# An antibody interface with MJ0287

The target is the uncharacterized protein MJ0287 from Methanocaldococcus jannaschii.

Target sequence: MRIPPPLSNNKNRNRRYKRSQFEVIFEILHIIKEGEQIKTRIMYAANLDWRNFSKYIDFLISNGFIKKNKEKFELTELGKKLYSSLYELFEIMNSKP

Starting antibody Fv, numbered sequentially along each chain: VH: QVQLVQSGAEVKKPGASVKVSCKAFGYKVRVFEIHWVRQAPGQGLEWVGWILLSTGLSRYAQKFQGRVTMTRDTSISTAYMELSRLRSDDTAVYYCARLSLLLGYGFGSWGQGTMVTVSS VL: DIQMTQSPSSVSASVGDRVTIACQASQYISNNLNWYQQRPGKAPQLLIYAASSLHSGVPSRFSGSGSGTDFTLTINSLQPEDFATYYCQQSYSRPTTFGGGTKLEIK

Predicted complex (target, then binder):
């Protein structure tokens, strides 16, 4: 899996916190799940440029996590499972040792 | 575990706006929702809306649509709730809370609350 | 929206008593029901989640039961610190909604 470059408008600030690929994937799934189904609105909400966004969308479609019906993206059943699993992962990461 | 600390009490006149802050501590990743719940004196709990800290995506209860705006500043780990065109029945304690999927989609962490008083 | 109805609105009981609080959902919510305790002047605290699971640090005298639309919170052997207001919350569908609360007063 190709790792897209981090999105950054401020090098000092963004170097402190870089989104992992799984964080970006989760954010895209969350945005779609919460009703933002149009490509440009999802990209904007995820704070991605078109090049990086296209790579994540292509990955998600080709692996069966999302599907496109005309102009709208939806989570598949497998995509819903990925969403929940990632949320659980992040809750574990935010727990005390 | 995530801890939430809110800004101090506010006294406002009708027609003004108020902006309450909720600073999050003790997390390693920003991928969680902050929910806002208010409680008028002597009354129950009323859900206002949520914001995902990482993206800023938000959704509001229908009652507050058009008067509430939720934002965040990830550089200081802070969520905000702004309520405009205040009226006396907006007088309440406003809480922020973190949604936890592992706790039945319940609120496992709460801020201490911010009293907002709207009076002429 | 799913409406949550709590009963009774208030109850007065003595230390050592068994108290039961009911919560009814306006439609099916599976086991997606959480209970909160709110002491005077404090934020609510999660007590029970998923209808019957005790949150960390909650005394075993608290228990929850039910599924579907009818749920109960039971406090066995009431203690003075249990003086509080109790709220249920459905987490089945958005928007999440709360019951009206039950105020528990210690005689």
């Amino acid at each position: 899996m190709r790792i897209p470059p981090p999105l950054s408008n401020n090098k000092n600030r963004n170097r402190r916190y870089k989104r992992s690929q799984f964080e970006v994937i989760f954010e895209i799934l969350h945005i779609i799940k919460e009703g933002e189904q149009i490509k440009t609105r999802i990209m904007y909400a995820a704070n991605l440029d078109w090049r990086n966004f296209s790579k994540y969308i292509d990955f998600l479609i080709s692996n069966g996590f999302i599907k496109k019906n005309k102009e709208k993206f939806e989570l598949t059943e497998l995509g819903k499972k990925l969403y929940s699993s990632l949320y659980e992962l992040f809750e574990i990461m935010n727990s005390k040792p | 575990q995530v801890q939430l600390v809110q800004s101090g009490a506010e006294v406002k006149k009708p027609g003004a706006s108020v902006k309450v802050s909720c600073k999050a501590f003790g997390y390693k990743v920003r991928v969680f929702e902050i929910h806002w719940v208010r409680q008028a004196p002597g009354q129950g709990l009323e859900w206002v809306g949520w914001i995902l800290l990482s993206t800023g995506l938000s959704r509001y209860a229908q009652k507050f649509q058009g008067r509430v705006t939720m934002t965040r500043d990830t550089s200081i780990s802070t969520a905000y709730m702004e309520l405009s065109r205040l009226r006396s029945d907006d007088t309440a304690v406003y809480y922020c809370a973190r949604l936890s999927l592992l706790l039945g989609y319940g609120f496992g962490s709460w801020g201490q609350g911010t009293m907002v008083t709207v009076s002429s | 929206d799913i409406q949550m109805t709590q009963s009774p609105s208030s109850v007065s009981a003595s230390v050592g008593d068994r108290v039961t609080i009911a919560c009814q959902a306006s439609q099916y919510i599976s086991n997606n029901l959480n209970w909160y305790q709110q002491r005077p002047g404090k934020a609510p605290q999660l007590l029970i989640y998923a209808a019957s699971s005790l949150h960390s640090g909650v005394p075993s005298r608290f228990s929850g039961s039910g599924s579907g639309t009818d749920f109960t919170l039971t406090i066995n052997s009431l203690q003075p610190e249990d003086f509080a207001t109790y709220y249920c919350q459905q987490s089945y569908s958005r928007p999440t909604t709360f019951g009206g609360g039950t105020k528990l007063e210690i005689k």

Every structure and binding outcome described here is computed, not measured.

## In and around the heavy-chain H2 and H3 loops

The first variant combines heavy-chain L53→E with light-chain S53→N, and predicted affinity is essentially unchanged. Neither position holds a steady contact with the target before or after, so the starting antibody remains the working design.

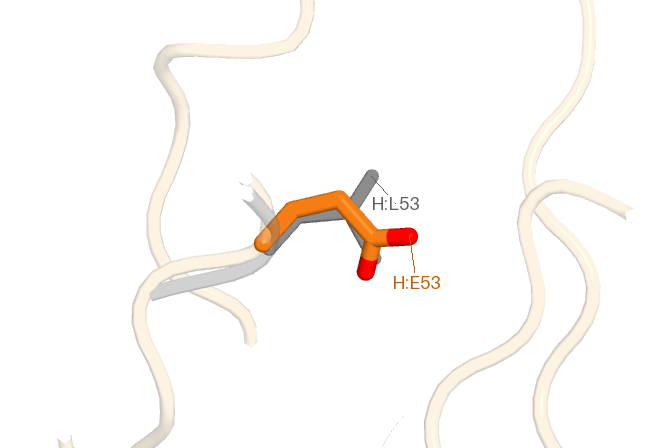
Heavy-chain L53→E, old side chain gray and new orange, with no target residue (blue in other close-ups) near enough to draw. Throughout, dashed lines are the polar contacts of just the one model drawn; the text goes by what most predictions agree on, which may be fewer bonds.

Heavy-chain L52→F with L99→I slightly underperforms in silico. The ring adds target F26 to leucine's contact with H30, while position 99 still only grazes the target. Light-chain R94 loses its salt bridge to target E34, which may offset the added packing.

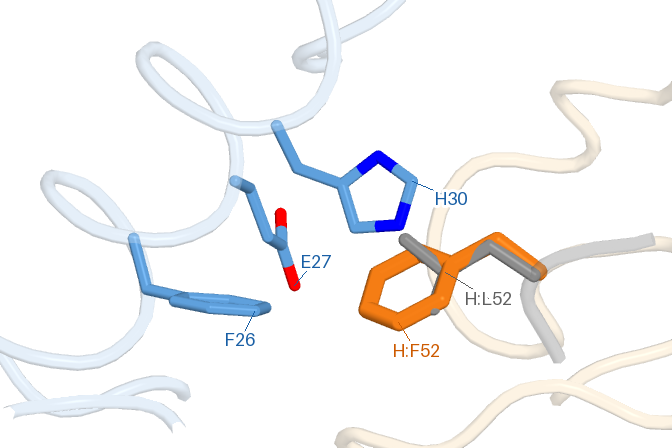
Heavy-chain L52→F beside target F26, E27 and H30.

Heavy-chain G106→A leaves predicted binding about the same and is not kept. Neither glycine nor alanine steadily touches the target.

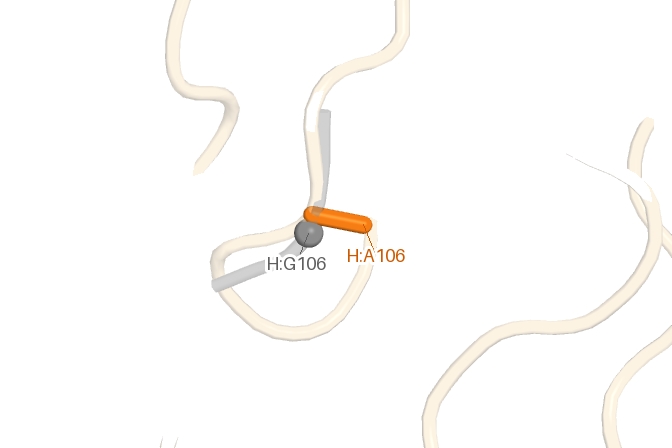
Heavy-chain G106→A, with no target residue close enough to show.

With heavy-chain K28→I and L57→W, predicted affinity falls slightly. Tryptophan keeps target I31 and E34 and reaches E36 and A45. Isoleucine lies against target P6, L7 and F90, but gives up lysine's hydrogen bonds to the backbone of M93 and S95. The antibody shifts and its backbone bonds to target N94 rearrange, suggesting that the extra packing does not repay the disturbance.

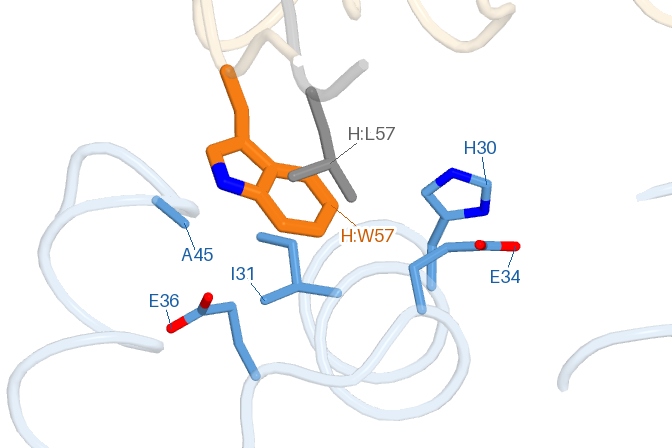
Heavy-chain L57→W among target H30, I31, E34, E36 and A45.

## The H1 loop and the surface around target F90

Predicted binding is far weaker with heavy-chain G26→E and F32→N. Both original residues only brush target N94, and the variant cannot be placed reliably on the target. Glycine's flexibility or phenylalanine's bulk may support the loop's shape, but the contacts cannot say.

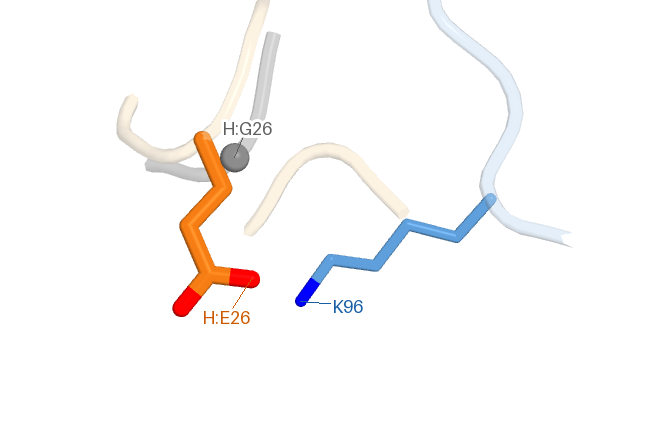
Heavy-chain G26→E near target K96.

Heavy-chain V29→Q is expected to reduce affinity. Valine rests against target E23, F90 and M93. Glutamine stays against F90 and hydrogen-bonds to its backbone, but loses E23 and M93. A polar amide seems poorly suited to this largely hydrophobic patch, even with a bonding partner.

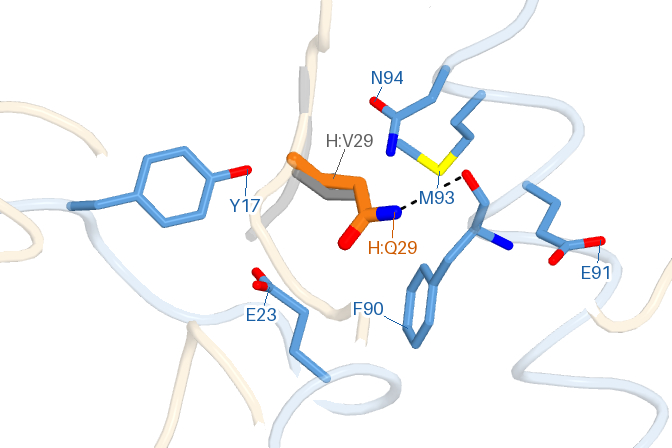
Heavy-chain V29→Q with target E23, F90, M93 and N94.

Heavy-chain V29→F with L101→F outperforms in silico and becomes the working design. F29 preserves valine's contacts, including the backbone bond to target N94, while offering more nonpolar surface. F101 extends from target Y87 to S84 and E88. Either ring could account for the gain.

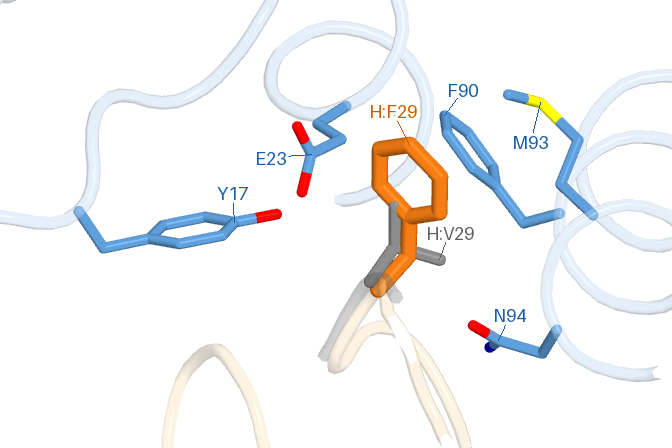
Heavy-chain V29→F with target Y17, E23, F90, M93 and N94.

Predicted affinity falls with heavy-chain R30→I and L99→I. Position 30 leaves target Y17 for N14, while position 99 remains marginal. Arginine's long, flat-ended side chain may suit the tyrosine ring better, though its contribution is not isolated.

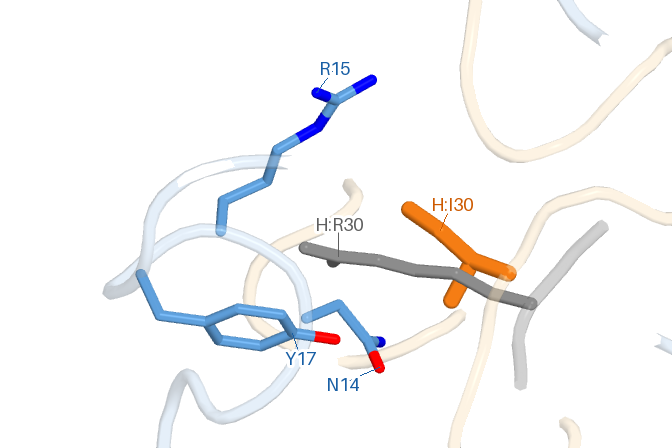
Heavy-chain R30→I near target N14, R15 and Y17.

## Across the target's acidic and aromatic surfaces

Heavy-chain S54→N with light-chain R94→K is expected to reduce affinity greatly. Asparagine touches target E27 but loses serine's hydrogen bond to it, and heavy-chain W50 parts from target H30. Lysine keeps the salt bridge to target E34. Loss of a well-placed hydroxyl is a plausible cause, although lysine may share the cost.

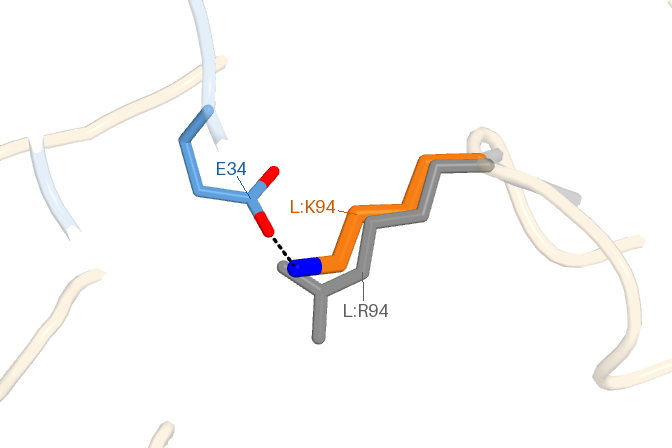
Light-chain R94→K beside target E34.

Heavy-chain F29→Q with F101→N underperforms by a wide margin in silico. Amides replace the rings that meet target F90 and M93 at one site and Y87 at the other, and no dependable binding geometry emerges. The interface probably needs hydrophobic side chains at one or both positions.

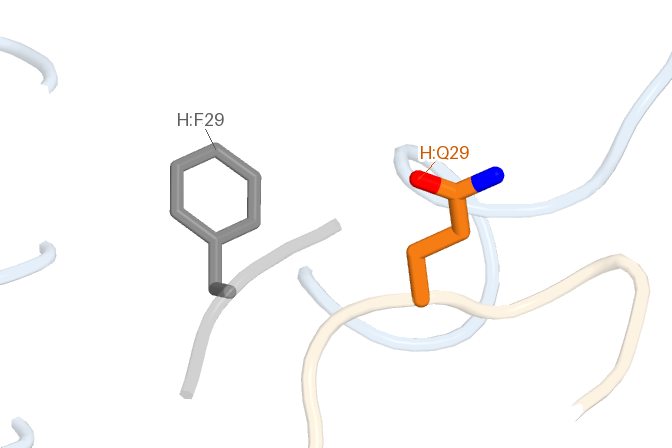
Heavy-chain F29→Q, with the old binder laid onto the new pose and no target residue near enough to draw.

Heavy-chain Y27→S and R59→Q make predicted binding weaker. Position 27 only skims target N94 either way. Glutamine, shorter and neutral, loses arginine's salt bridge to target E36 and its hydrogen bond to the E34 backbone, which offers the likelier explanation.

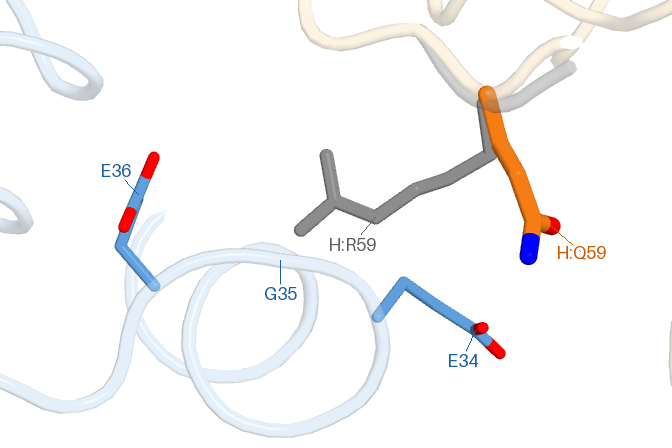
Heavy-chain R59→Q with target E34, G35 and E36.

When heavy-chain S100→E accompanies light-chain R94→K, predicted affinity falls. Serine's hydrogen bond to target E91 gives way to a close approach of negative charges, which probably repel. Lysine again retains the bridge to target E34, but its own effect remains unresolved.

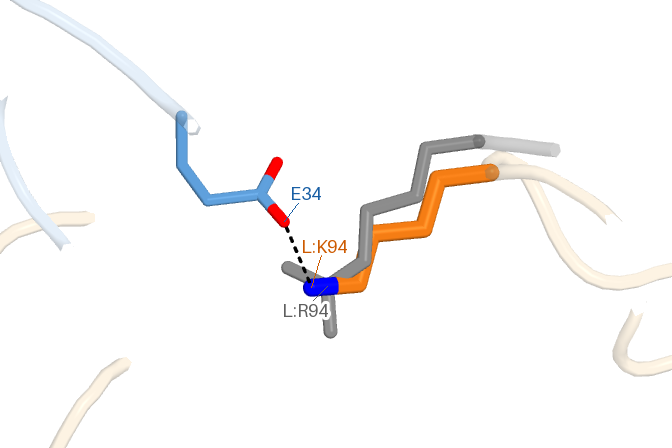
Light-chain R94→K and target E34.

## The heavy-chain loops around target Y87 and H30

Heavy-chain F101→L with G106→A is expected to enhance affinity, and both mutations enter the working design. The restored leucine keeps target S84 and Y87 and the backbone bond to E91, while alanine makes no steady contact. Heavy-chain E33 and L99 gain backbone hydrogen bonds to target Y87. Since G106→A alone is neutral in the starting antibody, the gain may come from leucine or from the combination settling the loop differently.

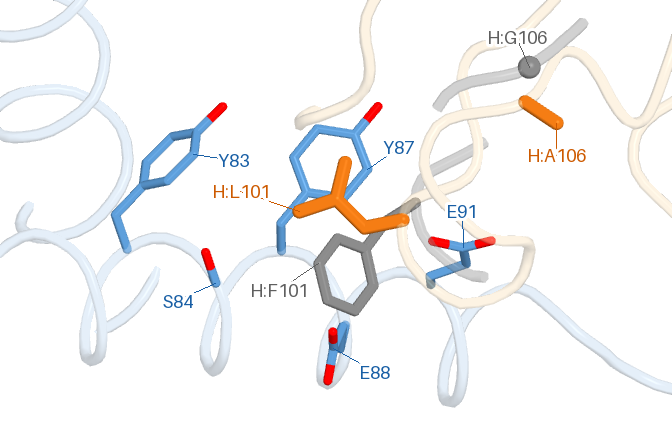
Heavy-chain F101→L and G106→A with target Y83, S84, Y87, E88 and E91.

Predicted affinity rises with heavy-chain S58→A and Y105→G, and both are carried forward. Position 58 has no steady contact either way, and glycine gives up tyrosine's hydrogen bond to target S84. However, heavy-chain R98 gains a salt bridge to target E91, and heavy-chain L99 and L101 settle against target Y87 and E88, respectively. Removing the bulky ring may let H3 fit more closely to this helix.

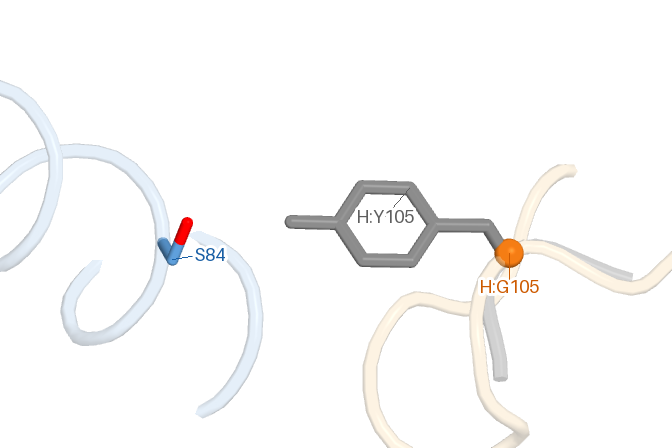
Heavy-chain Y105→G near target S84.

Heavy-chain L52→F and L99→I recur in this new setting, and predicted binding is far weaker. Leucine at 52 already reaches target F26 and H30, so the ring adds no partner. Isoleucine loses the packing and backbone bond to target Y87, and heavy-chain E33 also loses its bond there. Branching close to the backbone may disturb this fit. The earlier, milder penalty is consistent with position 99 having had little contact to lose, though the mutations are not separated.

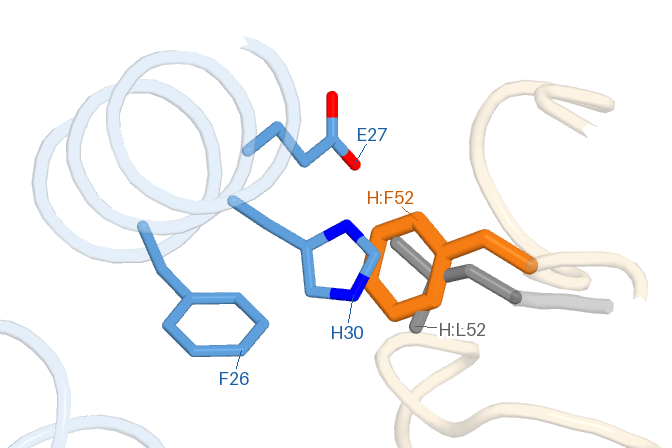
Heavy-chain L52→F with target F26, E27 and H30.

Heavy-chain F32→Y gives stronger predicted binding and joins the working design. Phenylalanine rests on target Y87, whereas tyrosine only brushes Y87 and N94, so its own contacts do not explain the gain. Heavy-chain F29 and R30 newly reach target P4 and L7, respectively, which may reflect a helpful adjustment of H1.

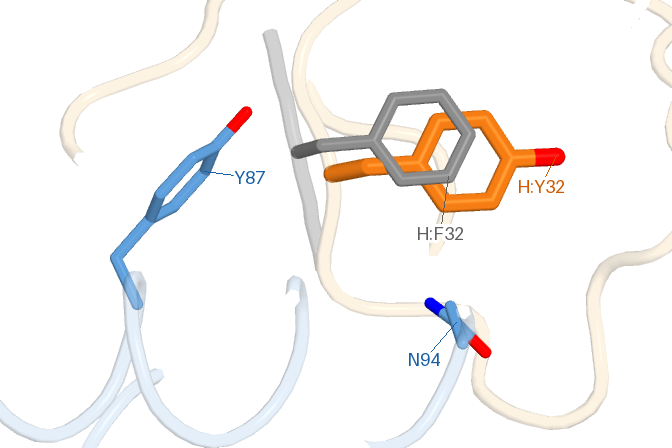
Heavy-chain F32→Y near target Y87 and N94.

## The whole interface

This last variant is the best overall and far outperforms the starting antibody in silico. It carries heavy-chain V29→F, F32→Y, S58→A, Y105→G and G106→A, and its interface is predicted with confidence.

Final sequence: VH: QVQLVQSGAEVKKPGASVKVSCKAFGYKFRVYEIHWVRQAPGQGLEWVGWILLSTGLARYAQKFQGRVTMTRDTSISTAYMELSRLRSDDTAVYYCARLSLLLGGAFGSWGQGTMVTVSS VL: DIQMTQSPSSVSASVGDRVTIACQASQYISNNLNWYQQRPGKAPQLLIYAASSLHSGVPSRFSGSGSGTDFTLTINSLQPEDFATYYCQQSYSRPTTFGGGTKLEIK

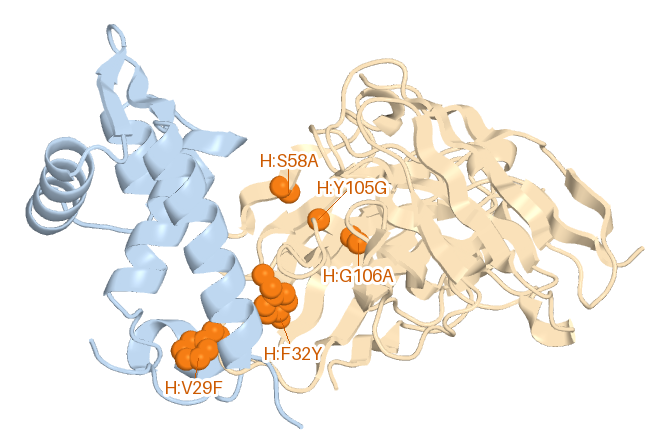
The final complex, with the target pale blue, the antibody pale orange and side chains that differ from the start as orange spheres.

The predictions favor hydrophobic packing held in register by backbone hydrogen bonds to target Y87, E91 and N94. On the heavy chain, this means a nonpolar residue such as phenylalanine at 29 against target F90 and M93, leucine at 52 against F26 and H30, and leucines at 99 and 101 against Y87. Tyrosine is preferred at heavy-chain 32, and small residues at 105 and 106 suit the best design.

The target's glutamates appear best matched by small hydroxyls and long positive side chains: heavy-chain S54 for E27, S100 for E91, and R59 together with light-chain R94 around E34. Heavy-chain R30 seems worth retaining beside target Y17.

The predictions argue against an amide at heavy-chain 29. Less certainly, because the evidence comes from paired mutations, they also disfavor asparagine at heavy-chain 32, 54 or 101, a negative charge facing target E91, and isoleucine at heavy-chain 99.